Nanobody mutants modelled against an acylphosphatase

The target is acylphosphatase from Turneriella parva, and its sequence here may be one domain of the protein: MALKRRRYLISGRVQGVGYRQFACDTARLMKIAGWVRNLPTGEVEAEAQADEVTLQAYEAKLQKGPALARVQQVAIQDLPVNPSENKAFEIRR

The starting binder is a nanobody, numbered sequentially from its first residue, as is the target: QVQLVESGGGLVQAGGSLRLSCAVSGRNLSDYAVGWFRQAPGKEREFVAGILWSKGFTYVADSAKGRFTISRDNAKNSVYLQMDSLKPEDTALYYCAALRPRRGFKVNTASNYDYWGQGTQVTVSS

Every structure and every binding outcome described here was computed by a model; none was measured.

The first mutant carried F57L, in CDR2 of the binder, and was predicted to impair binding. In the parent, F57 lay against L9, a hydrophobic residue on a strand of the target. The model could not place L57 with confidence, so its contacts cannot be read. One inference is that leucine, smaller and without an aromatic ring, covered L9 less well in this design. The parent stayed as it was.

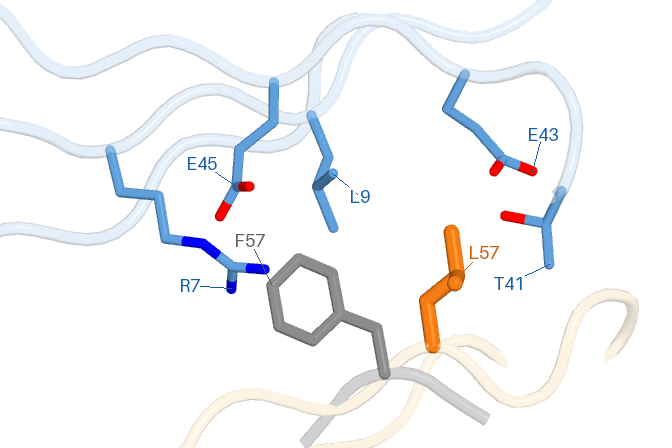
The F57L mutation near target residues R7, L9, T41, E43 and E45, with the old side chain in gray, the new one in orange and the target in blue. Only one of the repeated predictions is pictured each time, with dashes for its possible hydrogen bonds; the discussion ignores those that don't recur across predictions.

The mutation P101E, in CDR3, came out ahead in the prediction. P101 had only brushed against target Q73, whereas E101 formed a hydrogen bond to Q73 and rested against it. Two other contacts were lost, those of F105 with Q73 and V107 with Q77. The likely reason for the gain is polarity: glutamate can hydrogen-bond with a glutamine side chain, and the side chain of proline cannot. P101E was carried into the new parent.

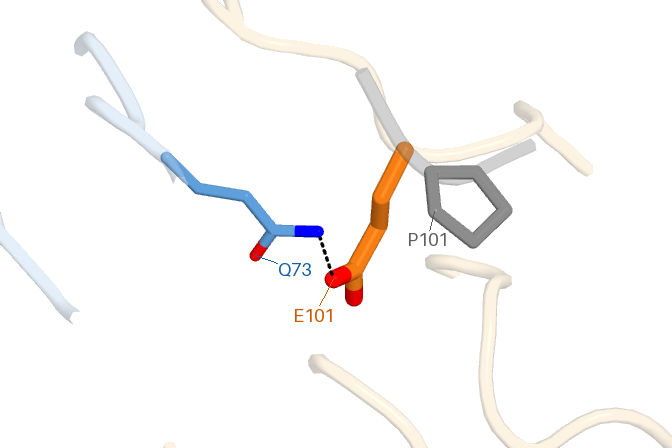
The P101E mutation beside target residue Q73.

The mutant K106H/N108Y changed two CDR3 residues, and its predicted affinity fell sharply. In the parent, K106 made a salt bridge with target D78 and lay along I76 and D78, though it also sat near the like-charged R6. N108 touched Q77, and its side chain hydrogen-bonded to the backbone of D78. Neither new side chain was placed reliably. The much larger tyrosine may not have fitted where asparagine had been, but the pair was tested together, so the blame cannot be assigned. The parent was kept.

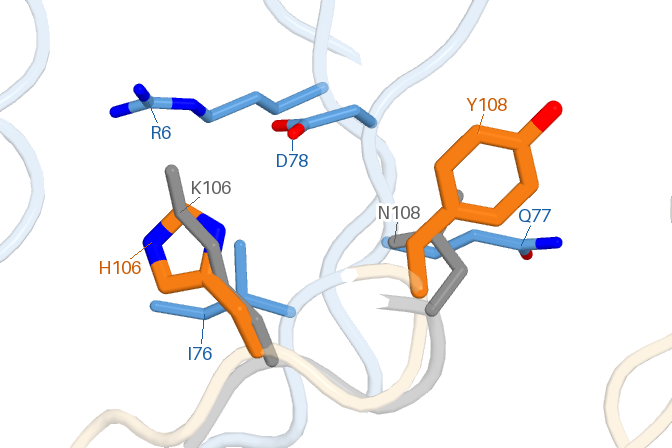
The K106H/N108Y mutations near target residues R6, I76, Q77 and D78.

L52M, in CDR2, was predicted to impair binding. L52 had made only slight contact with target L9 and A75; M52 made equally slight contact with L9 and Q73. Elsewhere, V107 regained its contact with Q77. Nothing in these small shifts explains the loss, and the parent was retained.

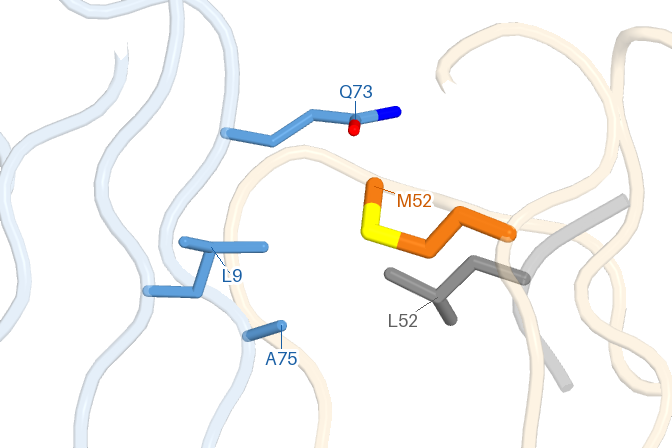
The L52M mutation near target residues L9, Q73 and A75.

The next mutation, K55R, also in CDR2, came out behind in the prediction. K55 had sat loosely near S11, E43 and Q73 of the target. R55 formed a salt bridge with E43, while F105 and V107 regained contacts with Q73 and Q77. On paper this is a richer interface, so the contacts do not explain the result. It is a useful warning that a new salt bridge need not bring a better prediction. K55 stayed in the parent.

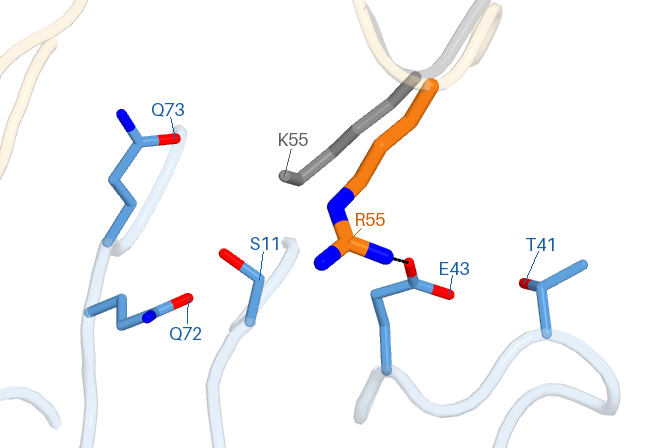
The K55R mutation near target residues S11, T41, E43, Q72 and Q73.

With T109R, near the end of CDR3, the modelled interaction became far weaker. T109 had only grazed target D78, and the model gave no dependable position for R109. Charge alone would have suggested attraction between arginine and aspartate, so a more plausible inference is that the long side chain was too large for this spot. The mutation was dropped.

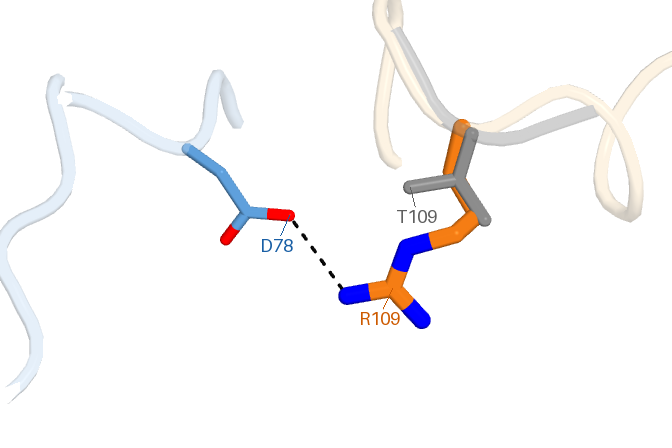
The T109R mutation beside target residue D78.

Y59F, in CDR2, was predicted to improve binding. Y59 had rested on target Q77; F59 kept that contact and added one with L9. Around it, the backbone of V60 hydrogen-bonded to Q77, F105 again touched Q73, and V107 again touched Q77. Phenylalanine is tyrosine without the hydroxyl group, and this less polar ring probably suits a neighbor such as leucine. Y59F joined P101E in the new parent.

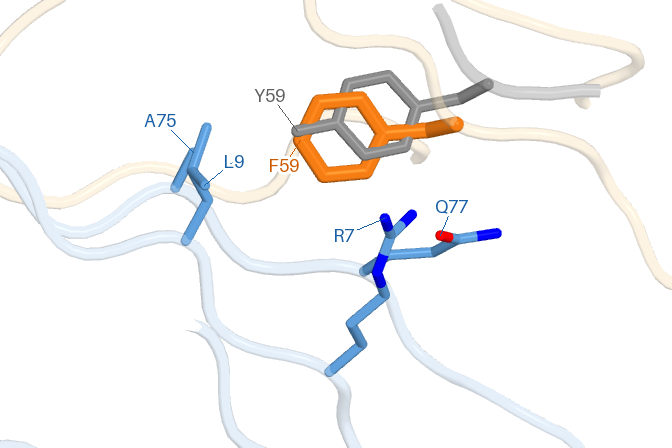
The Y59F mutation near target residues R7, L9, A75 and Q77.

The mutant E101H/F105N altered two CDR3 positions and was predicted to bind far less well. E101 had been hydrogen-bonded to target Q73. F105 had covered Q73 and A75 while its backbone paired with those of V74 and I76. Neither replacement was positioned with confidence. Asparagine is small and polar, so it probably could not replace the broad hydrophobic surface of phenylalanine, though the change at 101 may have contributed. The parent was unchanged.

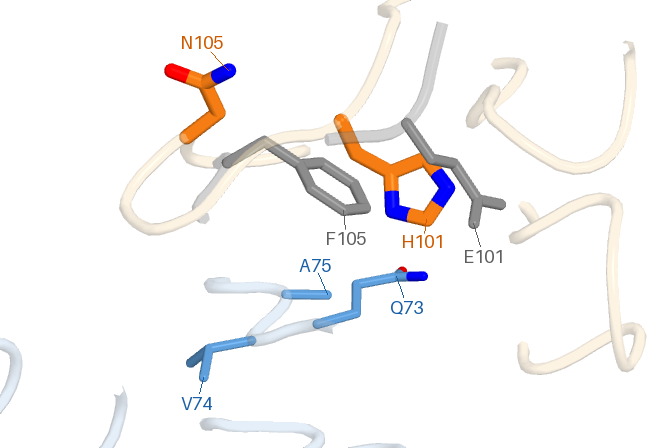
The E101H/F105N mutations near target residues Q73, V74 and A75.

K55N made little difference to the prediction. K55 had been loosely placed near target S11 and E43, and N55 formed a hydrogen bond to E43. Asparagine gave up lysine's positive charge near the acidic E43 but gained a polar link to it, and the two effects may have roughly cancelled. With no advantage shown, K55 was kept.

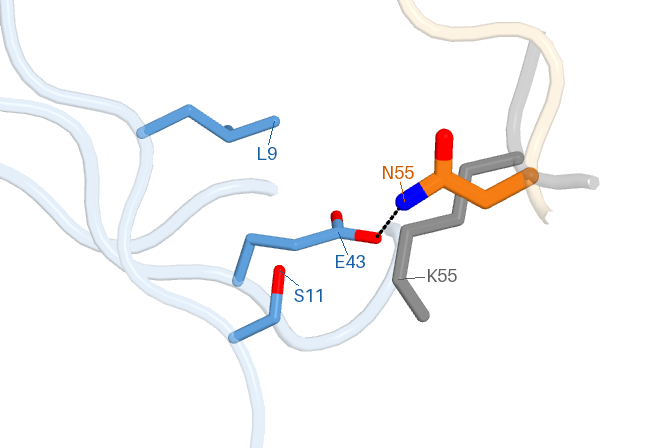
The K55N mutation near target residues L9, S11 and E43.

V107F, in CDR3, caused a large drop in predicted affinity. V107 had rested on target Q77 while its backbone paired with that of I76, one link in the run of strand-like pairing between CDR3 and the target. No trustworthy position was found for F107. The probable problem is size, since phenylalanine is much bulkier than valine. The parent kept V107.

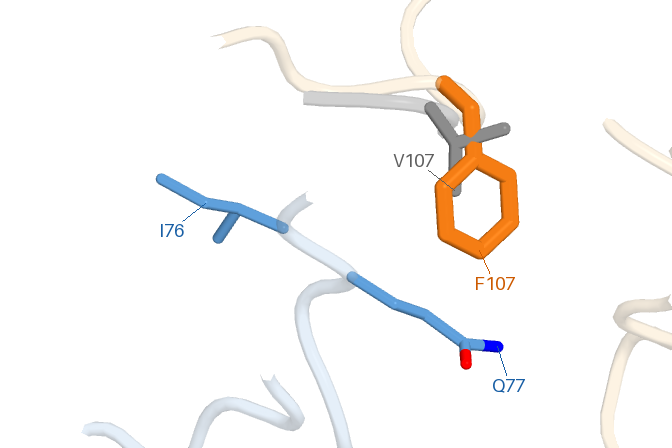
The V107F mutation near target residues I76 and Q77.

R103E, also in CDR3, was predicted to impair binding. The side chain of R103 had hydrogen-bonded to the backbone of target Q63 and V71, while its own backbone paired with that of V74. With E103 the pairing to V74 survived and the binder's backbone made a hydrogen bond to Q63, but the link to V71 was gone. It seems that the shorter, negatively charged glutamate could not do the work of the long, positive arginine. R103 remained in the parent.

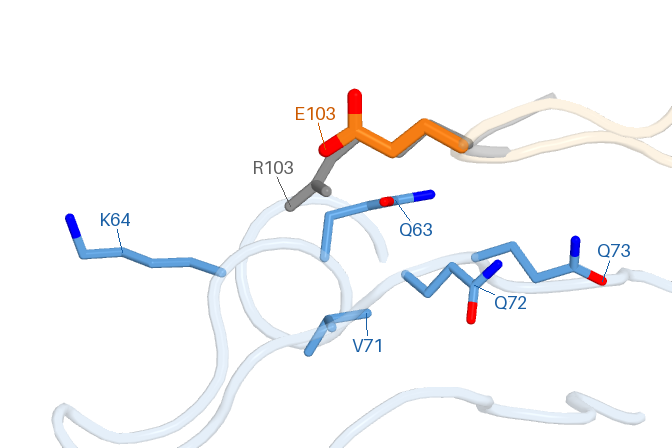
The R103E mutation near target residues Q63, K64, V71, Q72 and Q73.

F57L was then tried again, now in a parent carrying P101E and Y59F, and its predicted binding was about level with the parent's. F57 had lain on target L9; L57 did the same and also touched E43. Leucine is still hydrophobic, which probably let it go on covering L9. The less favorable result in the starting design shows that the effect of a mutation can depend on its surroundings. F57 was kept.

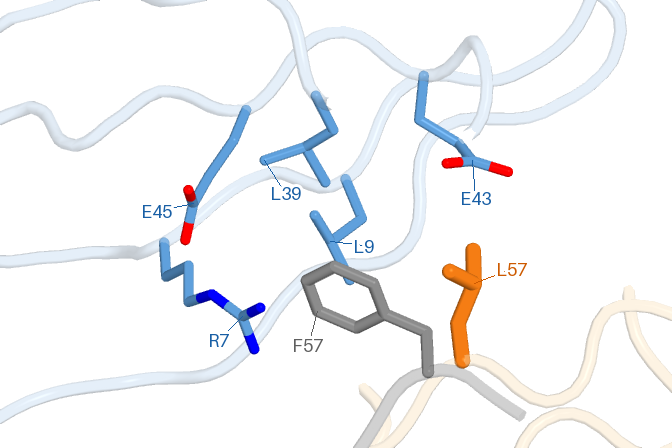
The F57L mutation near target residues R7, L9, L39, E43 and E45.

The mutant F57Q/V107P combined a CDR2 change with a CDR3 change, and the modelled interaction weakened greatly. The contact of F57 with target L9 and the pairing of V107 with I76 could no longer be relied on, because neither new residue was confidently placed. Proline is poorly suited to regular strand pairing, which may account for much of the loss, but the polar glutamine facing L9 cannot be ruled out. The parent stood.

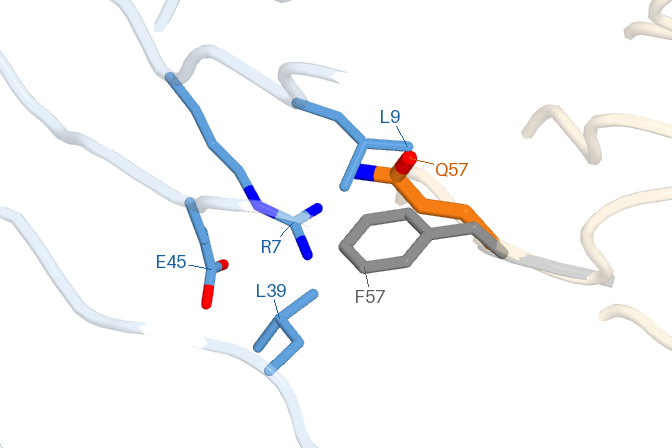
The F57Q mutation laid onto the parent's pose, near target residues R7, L9, L39 and E45.

F57L/V107Y fared no better: it too was predicted to impair binding severely, and again neither new side chain had a reliable position. F57L alone had been roughly neutral in this same parent, so suspicion falls on V107Y, or on the combination. Like phenylalanine, tyrosine is much larger than the valine that had fitted against target Q77. Both mutations were discarded.

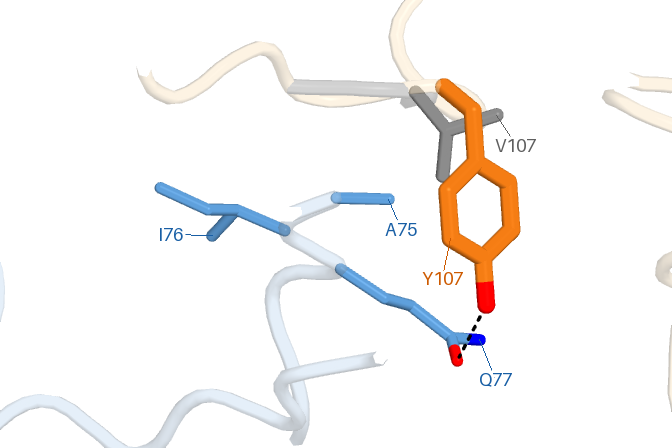
The V107Y mutation near target residues A75, I76 and Q77.

R102L/N108T, both in CDR3, came out far behind in the prediction. R102 had barely met target Q73, and L102 did no more. T108 kept the contacts of N108 with Q77 and D78 and its hydrogen bond to the backbone of D78, and added one to the D78 side chain. The listed contacts therefore give no explanation for so large a loss, and the two changes cannot be separated. The parent was retained.

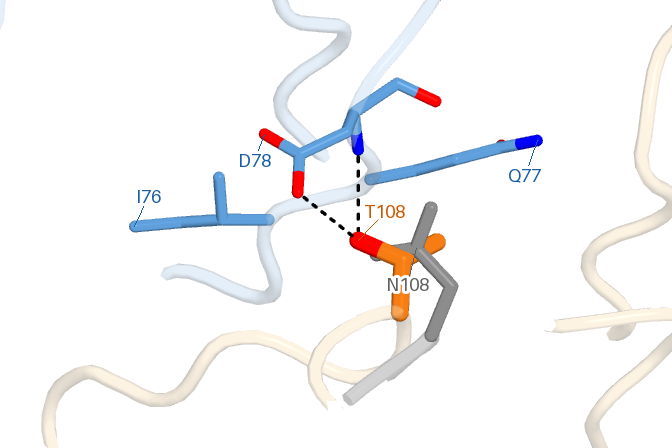
The N108T mutation near target residues I76, Q77 and D78.

The mutant K55R/G104T paired a CDR2 change with a CDR3 change, and its predicted affinity rose by a large margin. R55 stayed only loosely near target E43, much as K55 had. At 104 the difference was plain: G104 had barely approached Q63 and V74, whereas T104 hydrogen-bonded to Q63 and rested on Q63 and I76. Glycine has no side chain to make such contacts, so threonine is the likelier source of the gain, but G104T was never tested alone. Both mutations entered the new parent.

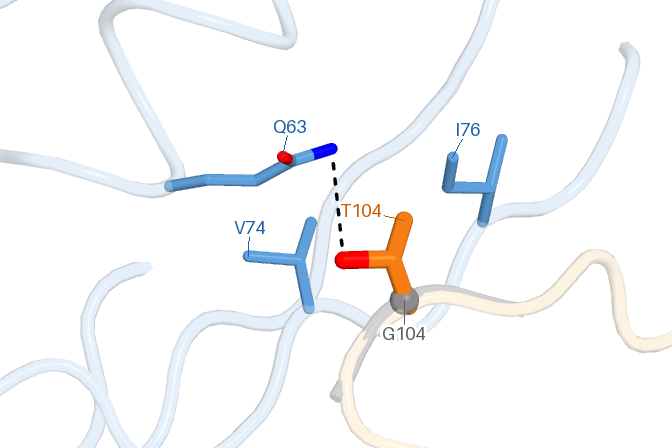
The G104T mutation near target residues Q63, V74 and I76.

T104E/F105I, at neighboring CDR3 positions, was predicted to impair binding. E104 still touched target I76 but lost the hydrogen bond and contact that T104 had made with Q63, and it came close to the target's own E59. I105 kept every contact of F105, and R103 even gained hydrogen bonds to Q63. Repulsion between the two glutamates is a reasonable explanation, although the loss of the aromatic ring at 105 may have played a part. The parent was kept.

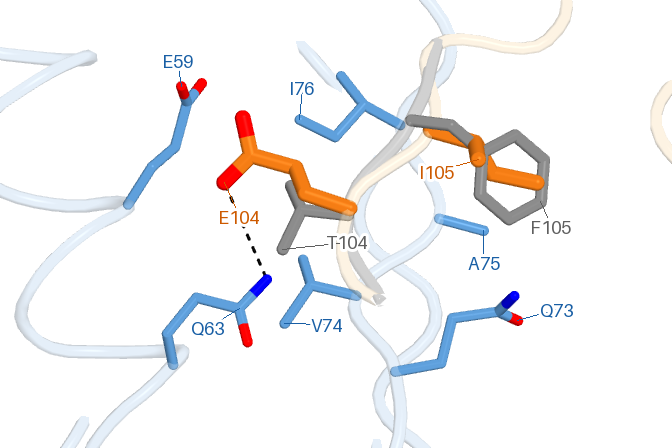
The T104E/F105I mutations near target residues E59, Q63, Q73, V74, A75 and I76.

K106I/N108D left the predicted binding about where it was. I106 still lay on target I76 but gave up the salt bridge that K106 had made with D78. D108 kept the contacts of N108, with its negative charge now close to that of D78. Losing K106 also removed a positive charge from beside R6, and that relief may have offset the lost attraction. With no clear gain, neither mutation was adopted.

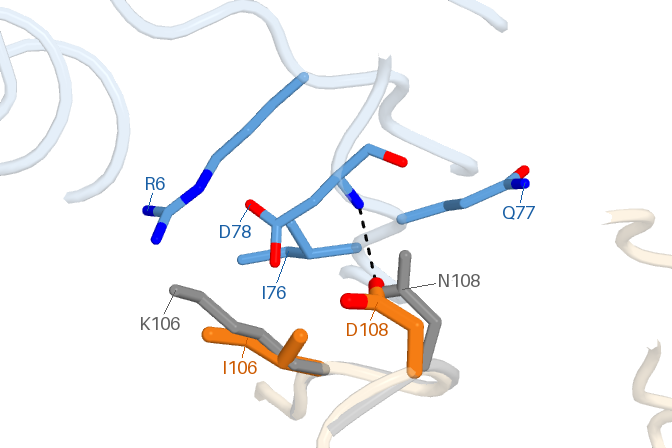
The K106I/N108D mutations near target residues R6, I76, Q77 and D78.

L52I/N108T, spanning CDR2 and CDR3, was predicted to impair binding. I52 made the same slight contacts with target L9, Q73 and A75 as L52. T108 kept its contact with Q77 and its hydrogen bond to the backbone of D78, and gained one to the D78 side chain, while K106 moved against R6. These contacts do not explain the loss, nor do they show which mutation caused it. The parent was unchanged.

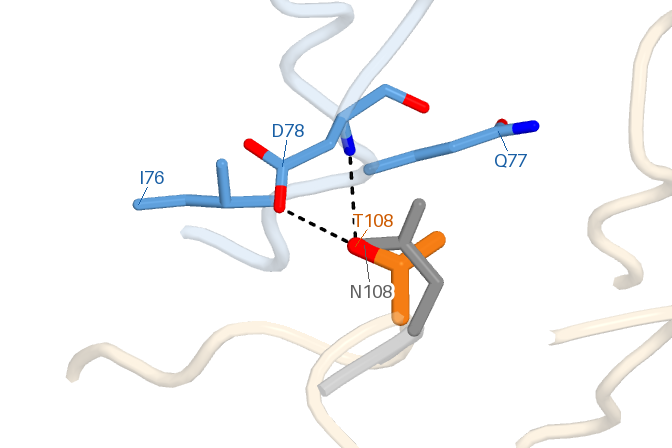
The N108T mutation near target residues I76, Q77 and D78.

The best design overall was therefore the K55R/G104T mutant, which also carried P101E and Y59F and was predicted to bind far better than the starting nanobody: QVQLVESGGGLVQAGGSLRLSCAVSGRNLSDYAVGWFRQAPGKEREFVAGILWSRGFTFVADSAKGRFTISRDNAKNSVYLQMDSLKPEDTALYYCAALRERRTFKVNTASNYDYWGQGTQVTVSS

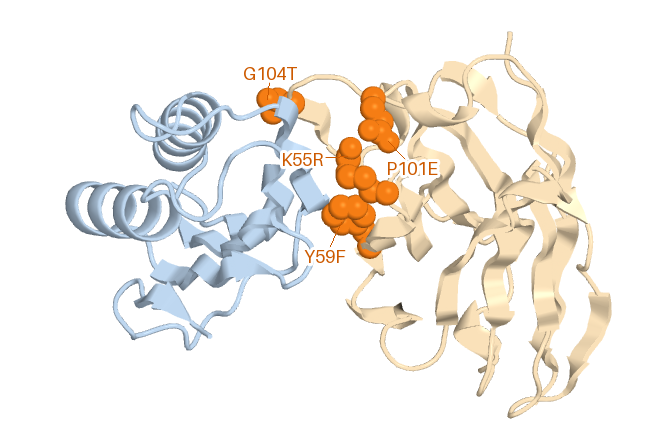
The whole final complex, with the target in pale blue, the binder in pale orange and the side chains that differ from the start as orange spheres.

Taken together, the predictions favor a binder whose CDR3 pairs, backbone to backbone, with the target strand from V74 to I76. Position 107 is the strictest in that stretch. It favors a compact valine: phenylalanine alone was far worse, and tyrosine and proline were far worse in combinations. Position 103 favors a long, positive arginine that can reach the backbone of Q63 and V71. Position 105 seems to favor a broad hydrophobic side chain over Q73 and A75, though both replacements there were tested alongside other changes.

Small polar contacts help around this core. Glutamate at 101 suits Q73, and threonine at 104 probably suits Q63 and I76, whereas a glutamate at 104 comes near the target's E59. In CDR2, phenylalanine at 59 suits L9 and Q77. Position 57 calls for a hydrophobic residue against L9, with phenylalanine the safer choice and leucine about equal in one later parent. Position 55 remains unsettled: arginine was worse alone in an early parent yet present in the best design, and asparagine was about neutral.

At the far end of CDR3, the salt bridge from K106 to D78 looks dispensable, since isoleucine was tolerated together with N108D. Asparagine at 108 is best left alone, because threonine appeared only in mutants that lost ground, though never by itself. The predictions also advise against arginine at 109, and against replacing L52 merely to adjust its slight contacts. Above all, they caution against adding bulk where CDR3 runs close along the strand, and against counting a new hydrogen bond or salt bridge as a gain in itself.